Q: What is the target, and where does the binder sit?

A: The target is SKP1-like protein 14 from Arabidopsis thaliana. A three-helix minibinder of 70 residues lies across helices and loops in its C-terminal half, a hydrophobic surface bordered by charged residues.

Q: Here is the target: MSSNKIVLSSSDGESFEVEEAVARKLKIVEHMIEDDCVVTEVPLQNVTGKILSIVVEYCKKHVVDEESDEFKTWDEEFMKKFDQPTVFQLLLAANYLNIKGLLDLSAQTVADRIKDKTPEEIREIFNIENDFTPEEEAAVRKENAWAFE

And the starting binder: MSESEIRRELERKGEQIIEELKSLAKSPIARSFAAKYILLLSQKKFDDEQVLILVIAGREIVKEIEKKQQ

Folding the sequences together gives this model.
């Protein structure tokens, strides 16, 4: 008997047929199978086809739960391909789909990119409006002098 | 969970990160990151997804600082 195929459907209507072992990297799919549900197609409402294609590529590489220098090197090169908005979407997708390895990888990528940045540079990376008045910022700094000295 | 409950939980998690960094305040790296994080997480017009990303990335940074103090 051949392995089962599962179709993952993105929020914008793209479909990805994958081996069951790959689909099980998504914990929502693994839980459905463990609950004895017949699983042939899984609609994913919060993940676009662009992002889902990247998620599937990661899961195919990591279908075996092993850590090695080759996987670490691959992960580093994999993440270099993506601009910052894409890394954010991967982090959010991994969180929604409960894909621990991808969540850890994308979170570490974000952490590494912001460690040496100023608050204003981080606001630009995250597209956050600075909504402080000068008085509000001064109050925050005074309340947290231990961090700003 | 409602939207207000999600926002409140994210705010609580952000406060936890700041408290953990405060407990590490002998480290100049921890103080420097805390200053950034305090300013960013005190913004009023955050999108929930922006806060979630900051919280998750902040946990990785705290872990790294804790390892360096071991």
């Amino acid at each position: 008997m051949s392995s089962n195929k599962i179709v993952l459907s993105s929020s914008d209507g793209e479909s990805f047929e994958v081996e069951e072992a790959v689909a099980r990297k998504l914990k929502i799919v693994e839980h459905m199978i463990e609950d004895d549900c017949v699983v042939t197609e899984v609609p994913l409402q919060n993940v676009t086809g662009k992002i889902l294609s990247i998620v599937v590529e990661y899961c195919k590489k990591h279908v075996v739960d092993e850590e090695s220098d080759e996987f670490k090197t691959w992960d580093e090169e994999f993440m270099k391909k993506f601009d910052q908005p894409t890394v954010f979407q991967l982090l959010l997708a991994a969180n929604y789909l409960n894909i621990k390895g991808l969540l850890d990888l994308s979170a570490q990528t974000v952490a590494d990119r912001i460690k040496d940045k100023t608050p204003e540079e981080i606001r630009e990376i995250f597209n956050i409006e600075n909504d402080f008045t000068p008085e509000e910022e001064a109050a925050v700094r005074k309340e947290n002098a231990w961090a700003f000295e | 969970m409602s939207e207000s409950e999600i926002r409140r939980e994210l705010e609580r998690k952000g406060e936890q990160i700041i408290e953990e960094l405060k407990s590490l305040a002998k480290s100049p790296i921890a103080r420097s990151f805390a200053a950034k994080y305090i300013l960013l997480l005190s913004q009023k017009k955050f999108d929930d997804e922006q806060v979630l990303i900051l919280v998750i990335a902040g946990r990785e940074i705290v872990k790294e600082i804790e390892k360096k103090q071991q």

How are variants judged?

A: All structures and binding outcomes are computed rather than measured. Each variant is compared with the parent, the best design so far. Residues mentioned with numbers up to 70 are the binder's; higher ones are the target's.

Q: Does mutating Ile18 to Leu, Lys44 to Asn and Leu52 to Ala help or harm binding?

A: It greatly harms predicted binding. In the parent, Ile18 grazes target Trp146, Lys44 touches Asp131 and pairs with Glu136, and Leu52 rests on Leu92. The variant cannot be placed reliably, so contacts offer no explanation.

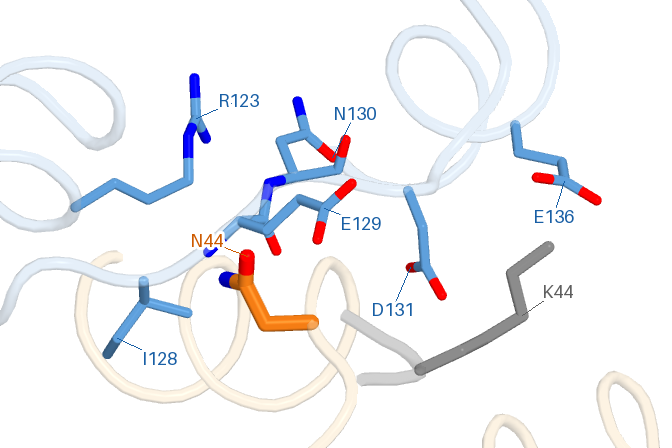
Lys44 to Asn near Asp131 and Glu136, with the old side chain gray, the new one orange and target residues blue. Here and below, any dashes link polar atoms that lie close in one sampled model; some don't hold up in repeat predictions, and the text doesn't count them.

Q: What do Lys44 to Arg, Glu60 to Tyr and Lys63 to Glu do to affinity?

A: They leave predicted affinity about unchanged, so the parent stays. Arg44 keeps the salt bridge to target Glu136. Tyr60 removes a negative charge beside Asp104 and reaches Gln108 and Ala111. Neither residue at 63 makes a lasting contact.

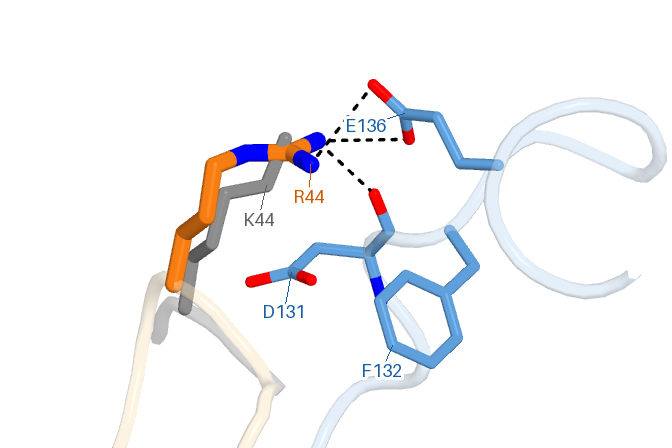
Lys44 to Arg beside target Asp131, Phe132 and Glu136.

Q: In a phrase, what follows from Lys44 to Arg, Ile56 to Leu and Glu60 to Tyr?

A: Predicted improvement, and all three carry forward. Arg44 holds target Glu136, Leu56 keeps Leu91 while exchanging Leu103 for Asn95, and Tyr60 hydrogen-bonds to Gln108. Only Leu56 and the retained Lys63 distinguish this from the previous variant, so either or both may matter.

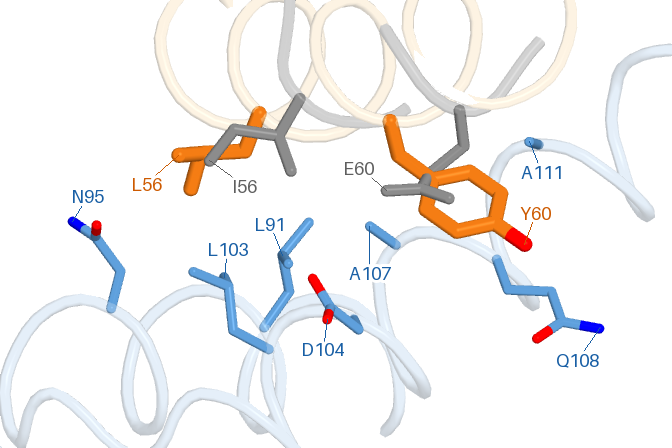
Glu60 to Tyr and Ile56 to Leu near target Leu91, Asn95 and Gln108.

Q: Do Lys36 to Trp, Leu52 to Ile and Ile53 to Ser give better affinity than the parent has?

A: No, much poorer predicted affinity. Ile53 nestles among target Phe88, Leu91, Leu92 and Phe126, whereas small, polar serine reaches only Phe88, probably leaving that hydrophobic patch underfilled. Trp36 loses a hydrogen bond to the Lys115 backbone, and Ile52 still meets Leu92.

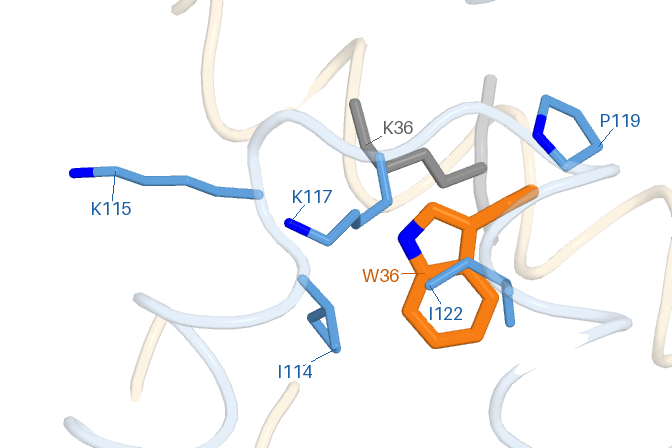
Lys36 to Trp among target Ile114, Lys115, Pro119 and Ile122.

Q: Would you expect Arg31 to Asp, Lys36 to Ser and Leu39 to Phe to destabilise the complex?

A: Yes, it is predicted to be less stable. Position 31 remains peripheral, and Ser36 gives up target Lys115 and Ile122 for Lys117 and Pro119. Phe39 adds Val140 and Arg141, but the binder's loop loses backbone hydrogen bonds to Asp131, perhaps displaced by the larger ring.

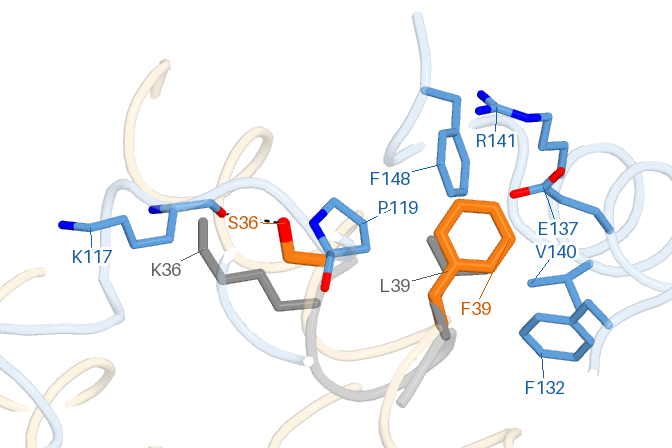
Leu39 to Phe and Lys36 to Ser near target Pro119, Phe132 and Val140.

Q: Are Gln16 to Glu, Phe33 to Leu and Tyr60 to Phe tolerated without loss of affinity?

A: No, predicted affinity falls sharply. Position 16 stays off the interface, Leu33 loses target Ile114, and Phe60 lacks the hydroxyl that bonded to Gln108. That bond may matter, though this variant does not isolate it.

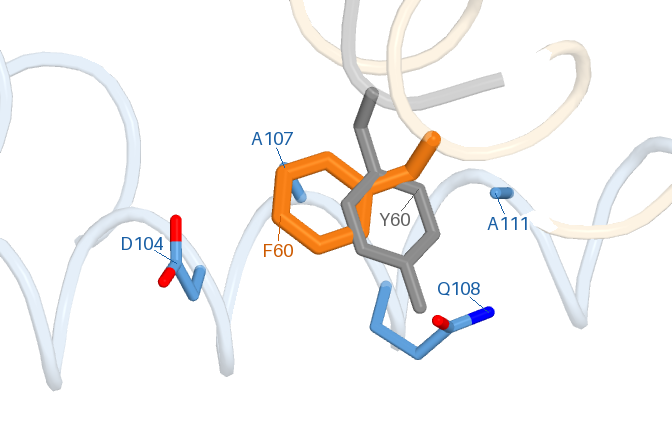
Tyr60 to Phe beside target Asp104, Ala107 and Gln108.

Q: Tell me plainly whether Leu21 to Met, Leu39 to Phe and Gln43 to Phe help or harm.

A: They harm modelled binding severely. Met21, like leucine, only brushes target Trp146. Phe43 cannot make glutamine's hydrogen bond to Arg123. Phe39 again gains contacts while the loop's backbone bonds to Asp131 disappear, suggesting that extra bulk here cannot replace polar anchoring.

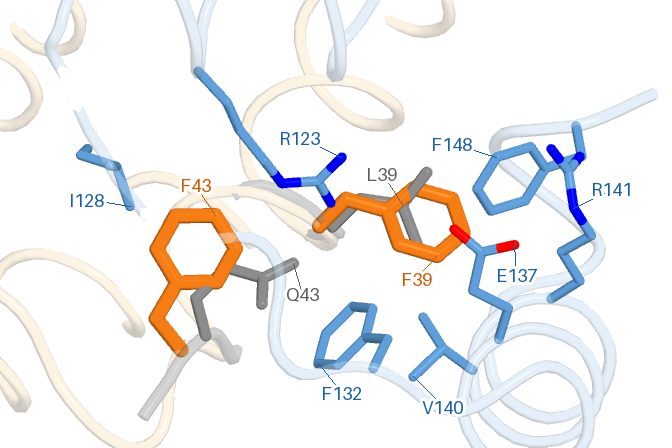
Leu39 to Phe and Gln43 to Phe near target Arg123, Ile128 and Phe132.

Q: What happens to affinity with Leu21 to Met, Lys22 to Glu and Leu40 to Trp?

A: It is predicted to drop steeply. Positions 21 and 22 meet target Trp146 as before. Trp40 leaves Arg123 and reaches Phe126 and Ile128, while binder Leu54 loses Phe126. The bulky indole may crowd its neighbour out.

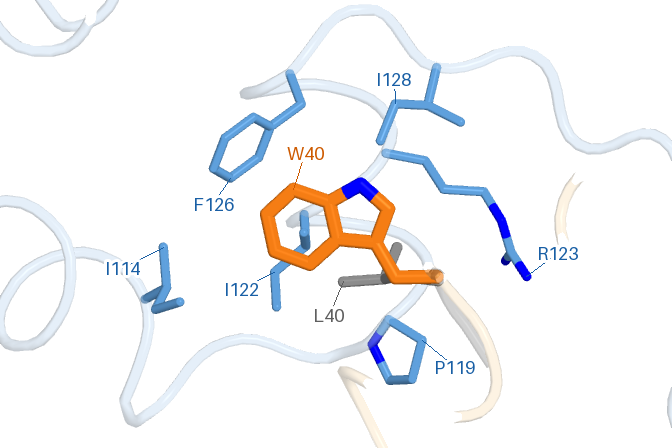
Leu40 to Trp among target Ile122, Phe126 and Ile128.

Q: How would you sum up Phe33 to Leu with Leu56 to Lys?

A: No real change in predicted binding, and neither is kept. Leu33 lets go of target Ile114 and Lys115, so those contacts look dispensable. Lys56 trades Asn95 for Leu103 and retains Leu91, its long hydrocarbon stem plausibly standing in for leucine.

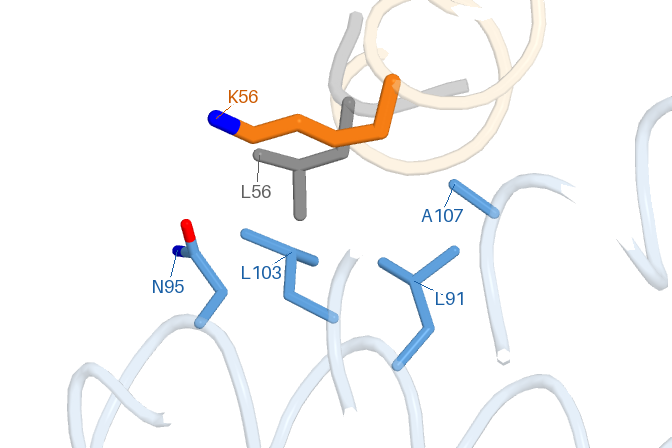
Leu56 to Lys near target Leu91, Asn95 and Leu103.

Q: Do Ala35 to Asn, Ser42 to Lys and Lys63 to Glu improve on the parent's affinity?

A: No, computed affinity is poorer. Asn35 adds a hydrogen bond to the target's Ala147 backbone and Lys42 reaches Val140, but Glu63 turns a salt bridge with Asp104 into a meeting of like charges. Binder Lys36 also loses its bond to Lys115. The cause remains unresolved.

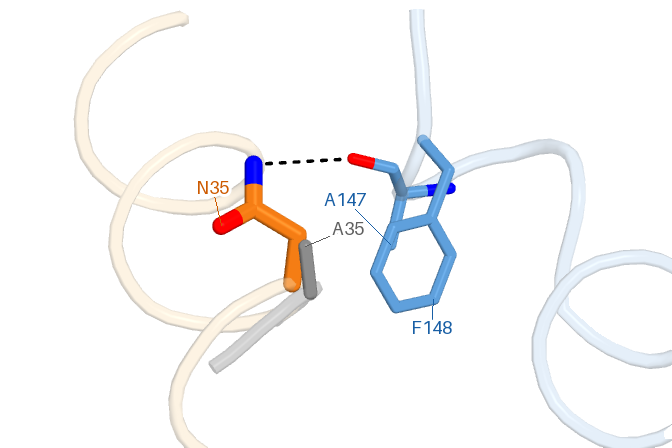
Ala35 to Asn beside target Ala147 and Phe148.

Q: Would Lys22 to Trp and Leu54 to Ile destabilise the complex?

A: Yes, strong destabilisation is expected. In the parent, Lys22 lies against target Trp146 and Leu54 against Phe126. The variant has no dependable bound structure, so neither tryptophan's bulk nor isoleucine's branching can be singled out.

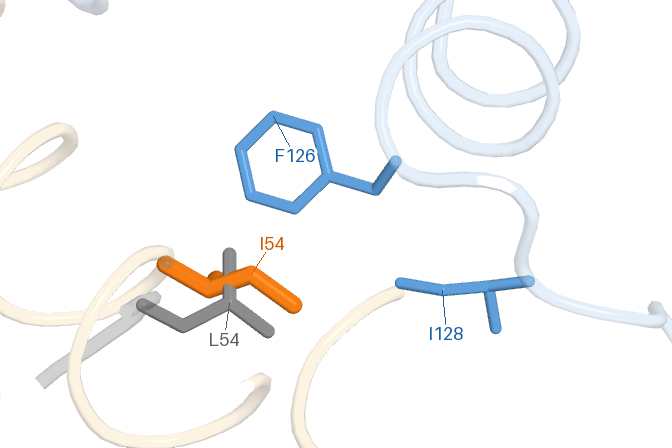
Leu54 to Ile near target Phe126 and Ile128.

Q: Does the binder tolerate Leu54 to Tyr and Ala57 to Trp?

A: No, it loses predicted affinity. Tyr54 retains target Phe126, and Trp57 spreads beyond Val110 to Ala107, Ala111 and Ile114. Despite that wider coverage, two large rings may overfill the space.

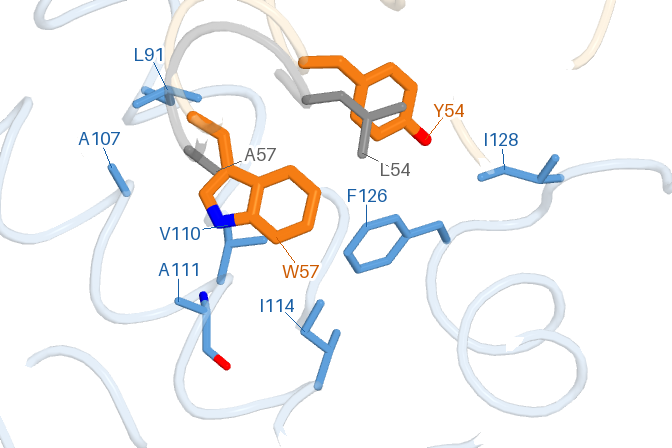
Ala57 to Trp and Leu54 to Tyr near target Val110, Ile114 and Phe126.

Q: Do Ala35 to Asp, Ser42 to Lys and Ala57 to Leu help or harm?

A: They help predicted binding, and this becomes the parent. Asp35 keeps target Phe148 but loses Ala147. Lys42 extends from Phe132 to Val140, and Leu57 from Val110 to Ala111. Leucine plausibly fills space that alanine leaves, though the credit belongs to the set.

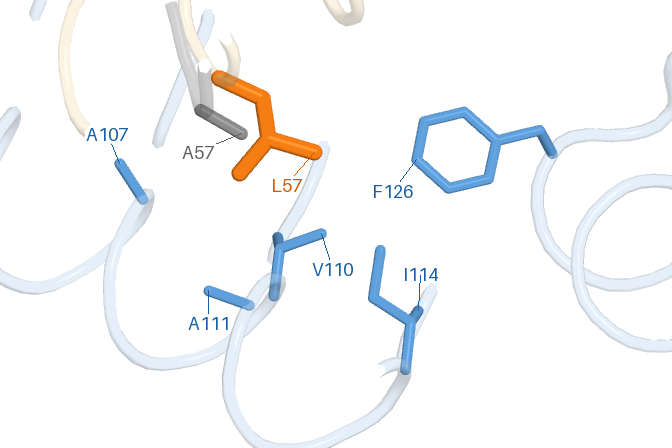
Ala57 to Leu beside target Val110 and Ala111.

Q: How do Ser32 to Lys, Tyr37 to Ile and Lys63 to Glu affect affinity?

A: They lower predicted affinity greatly. Lys32 just grazes target Ala147, and Glu63 forfeits the Asp104 salt bridge. Position 37 has no stable target contact either way, yet binder Asp35, Ile38 and Leu39 all shed contacts, hinting that the second helix shifts.

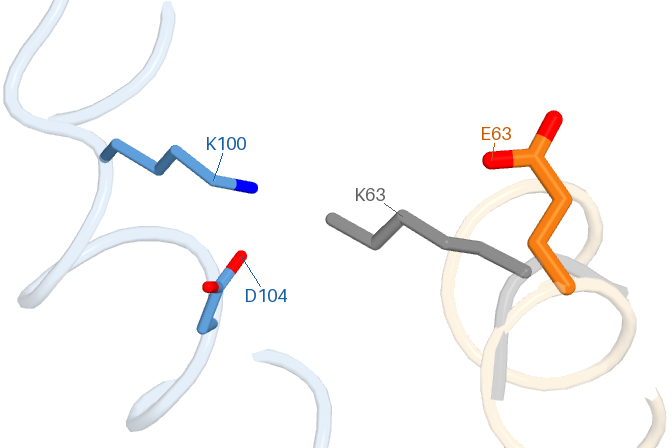
Lys63 to Glu near target Lys100 and Asp104.

Q: Briefly, what is the consequence of Phe46 to Ile with Lys63 to Glu?

A: A slight predicted improvement, and both are kept. Ile46 preserves the contact with target Ile128. Lys63 paired with Asp104 while close to positive Lys100; Glu63 pairs with Lys100 while close to negative Asp104. Either charge seems a compromise.

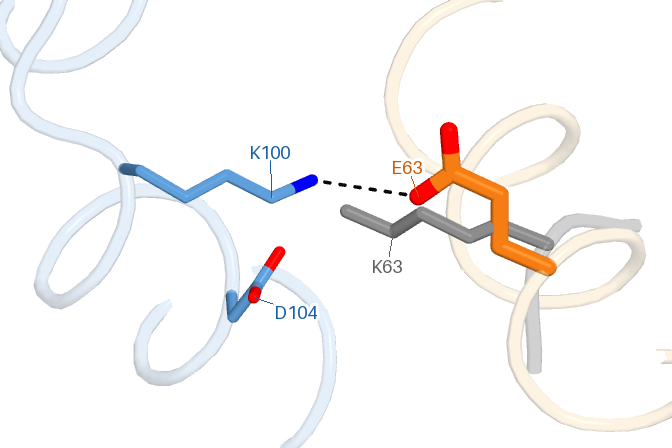
Lys63 to Glu with target Lys100 and Asp104.

Q: Do Lys36 to Trp, Arg44 to Asn and Ile53 to Trp give better affinity than this parent has?

A: No, predicted affinity is about equal, so the parent stands. Trp36 adds target Ile114 and Phe126, Asn44 replaces the Glu136 salt bridge with a hydrogen bond, and Trp53 covers the same residues as isoleucine. Tolerance of Trp36 and Asn44 here suggests that their companion mutations drove the earlier declines, although the parents differ.

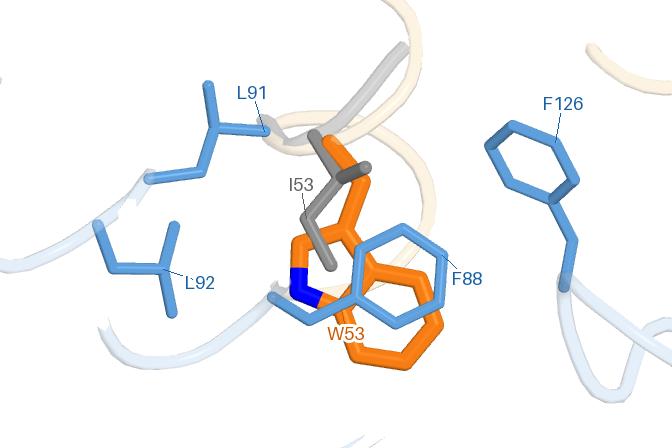
Ile53 to Trp among target Phe88, Leu91, Leu92 and Phe126.

Q: Which design is best overall?

A: The one carrying Asp35, Lys42, Arg44, Ile46, Leu56, Leu57, Tyr60 and Glu63. Its interface is modelled with confidence, and its predicted binding is far better than the starting binder's.

Its sequence is: MSESEIRRELERKGEQIIEELKSLAKSPIARSFADKYILLLKQRKIDDEQVLILVLLGRYIVEEIEKKQQ

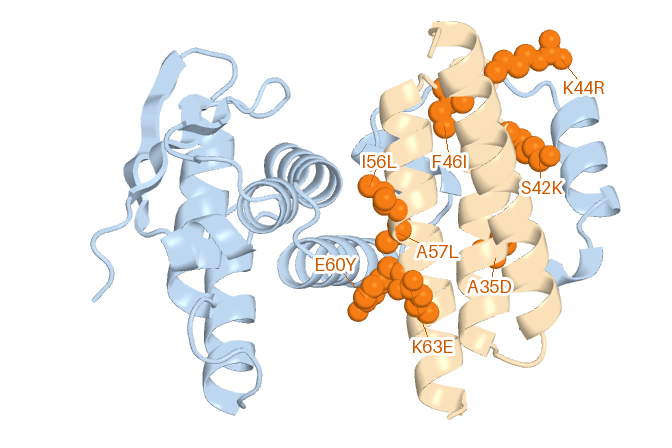
The final complex, with the target pale blue, the binder pale orange and side chains that differ from the start as orange spheres.

Q: What does this target want from a binder?

A: On the binder's third helix, the predictions favor a large hydrophobic residue at 53 against target Phe88, Leu92 and Phe126, leucines at 54 and 57, an aliphatic stretch at 56, and tyrosine at 60 bonding to Gln108. Position 63 can carry either charge, depending on context.

On the second helix and following loop, they favor leucines at 39 and 40, a long side chain at 42 reaching target Val140, and polar residues at 43 and 44, with the loop's hydrogen bonds to Asp131 intact.

They disfavor variants with serine at 53 or aromatic rings at 39, 40, 43, 54 or 57, even where contacts increase. Because the mutations come in groups, each preference is an inference.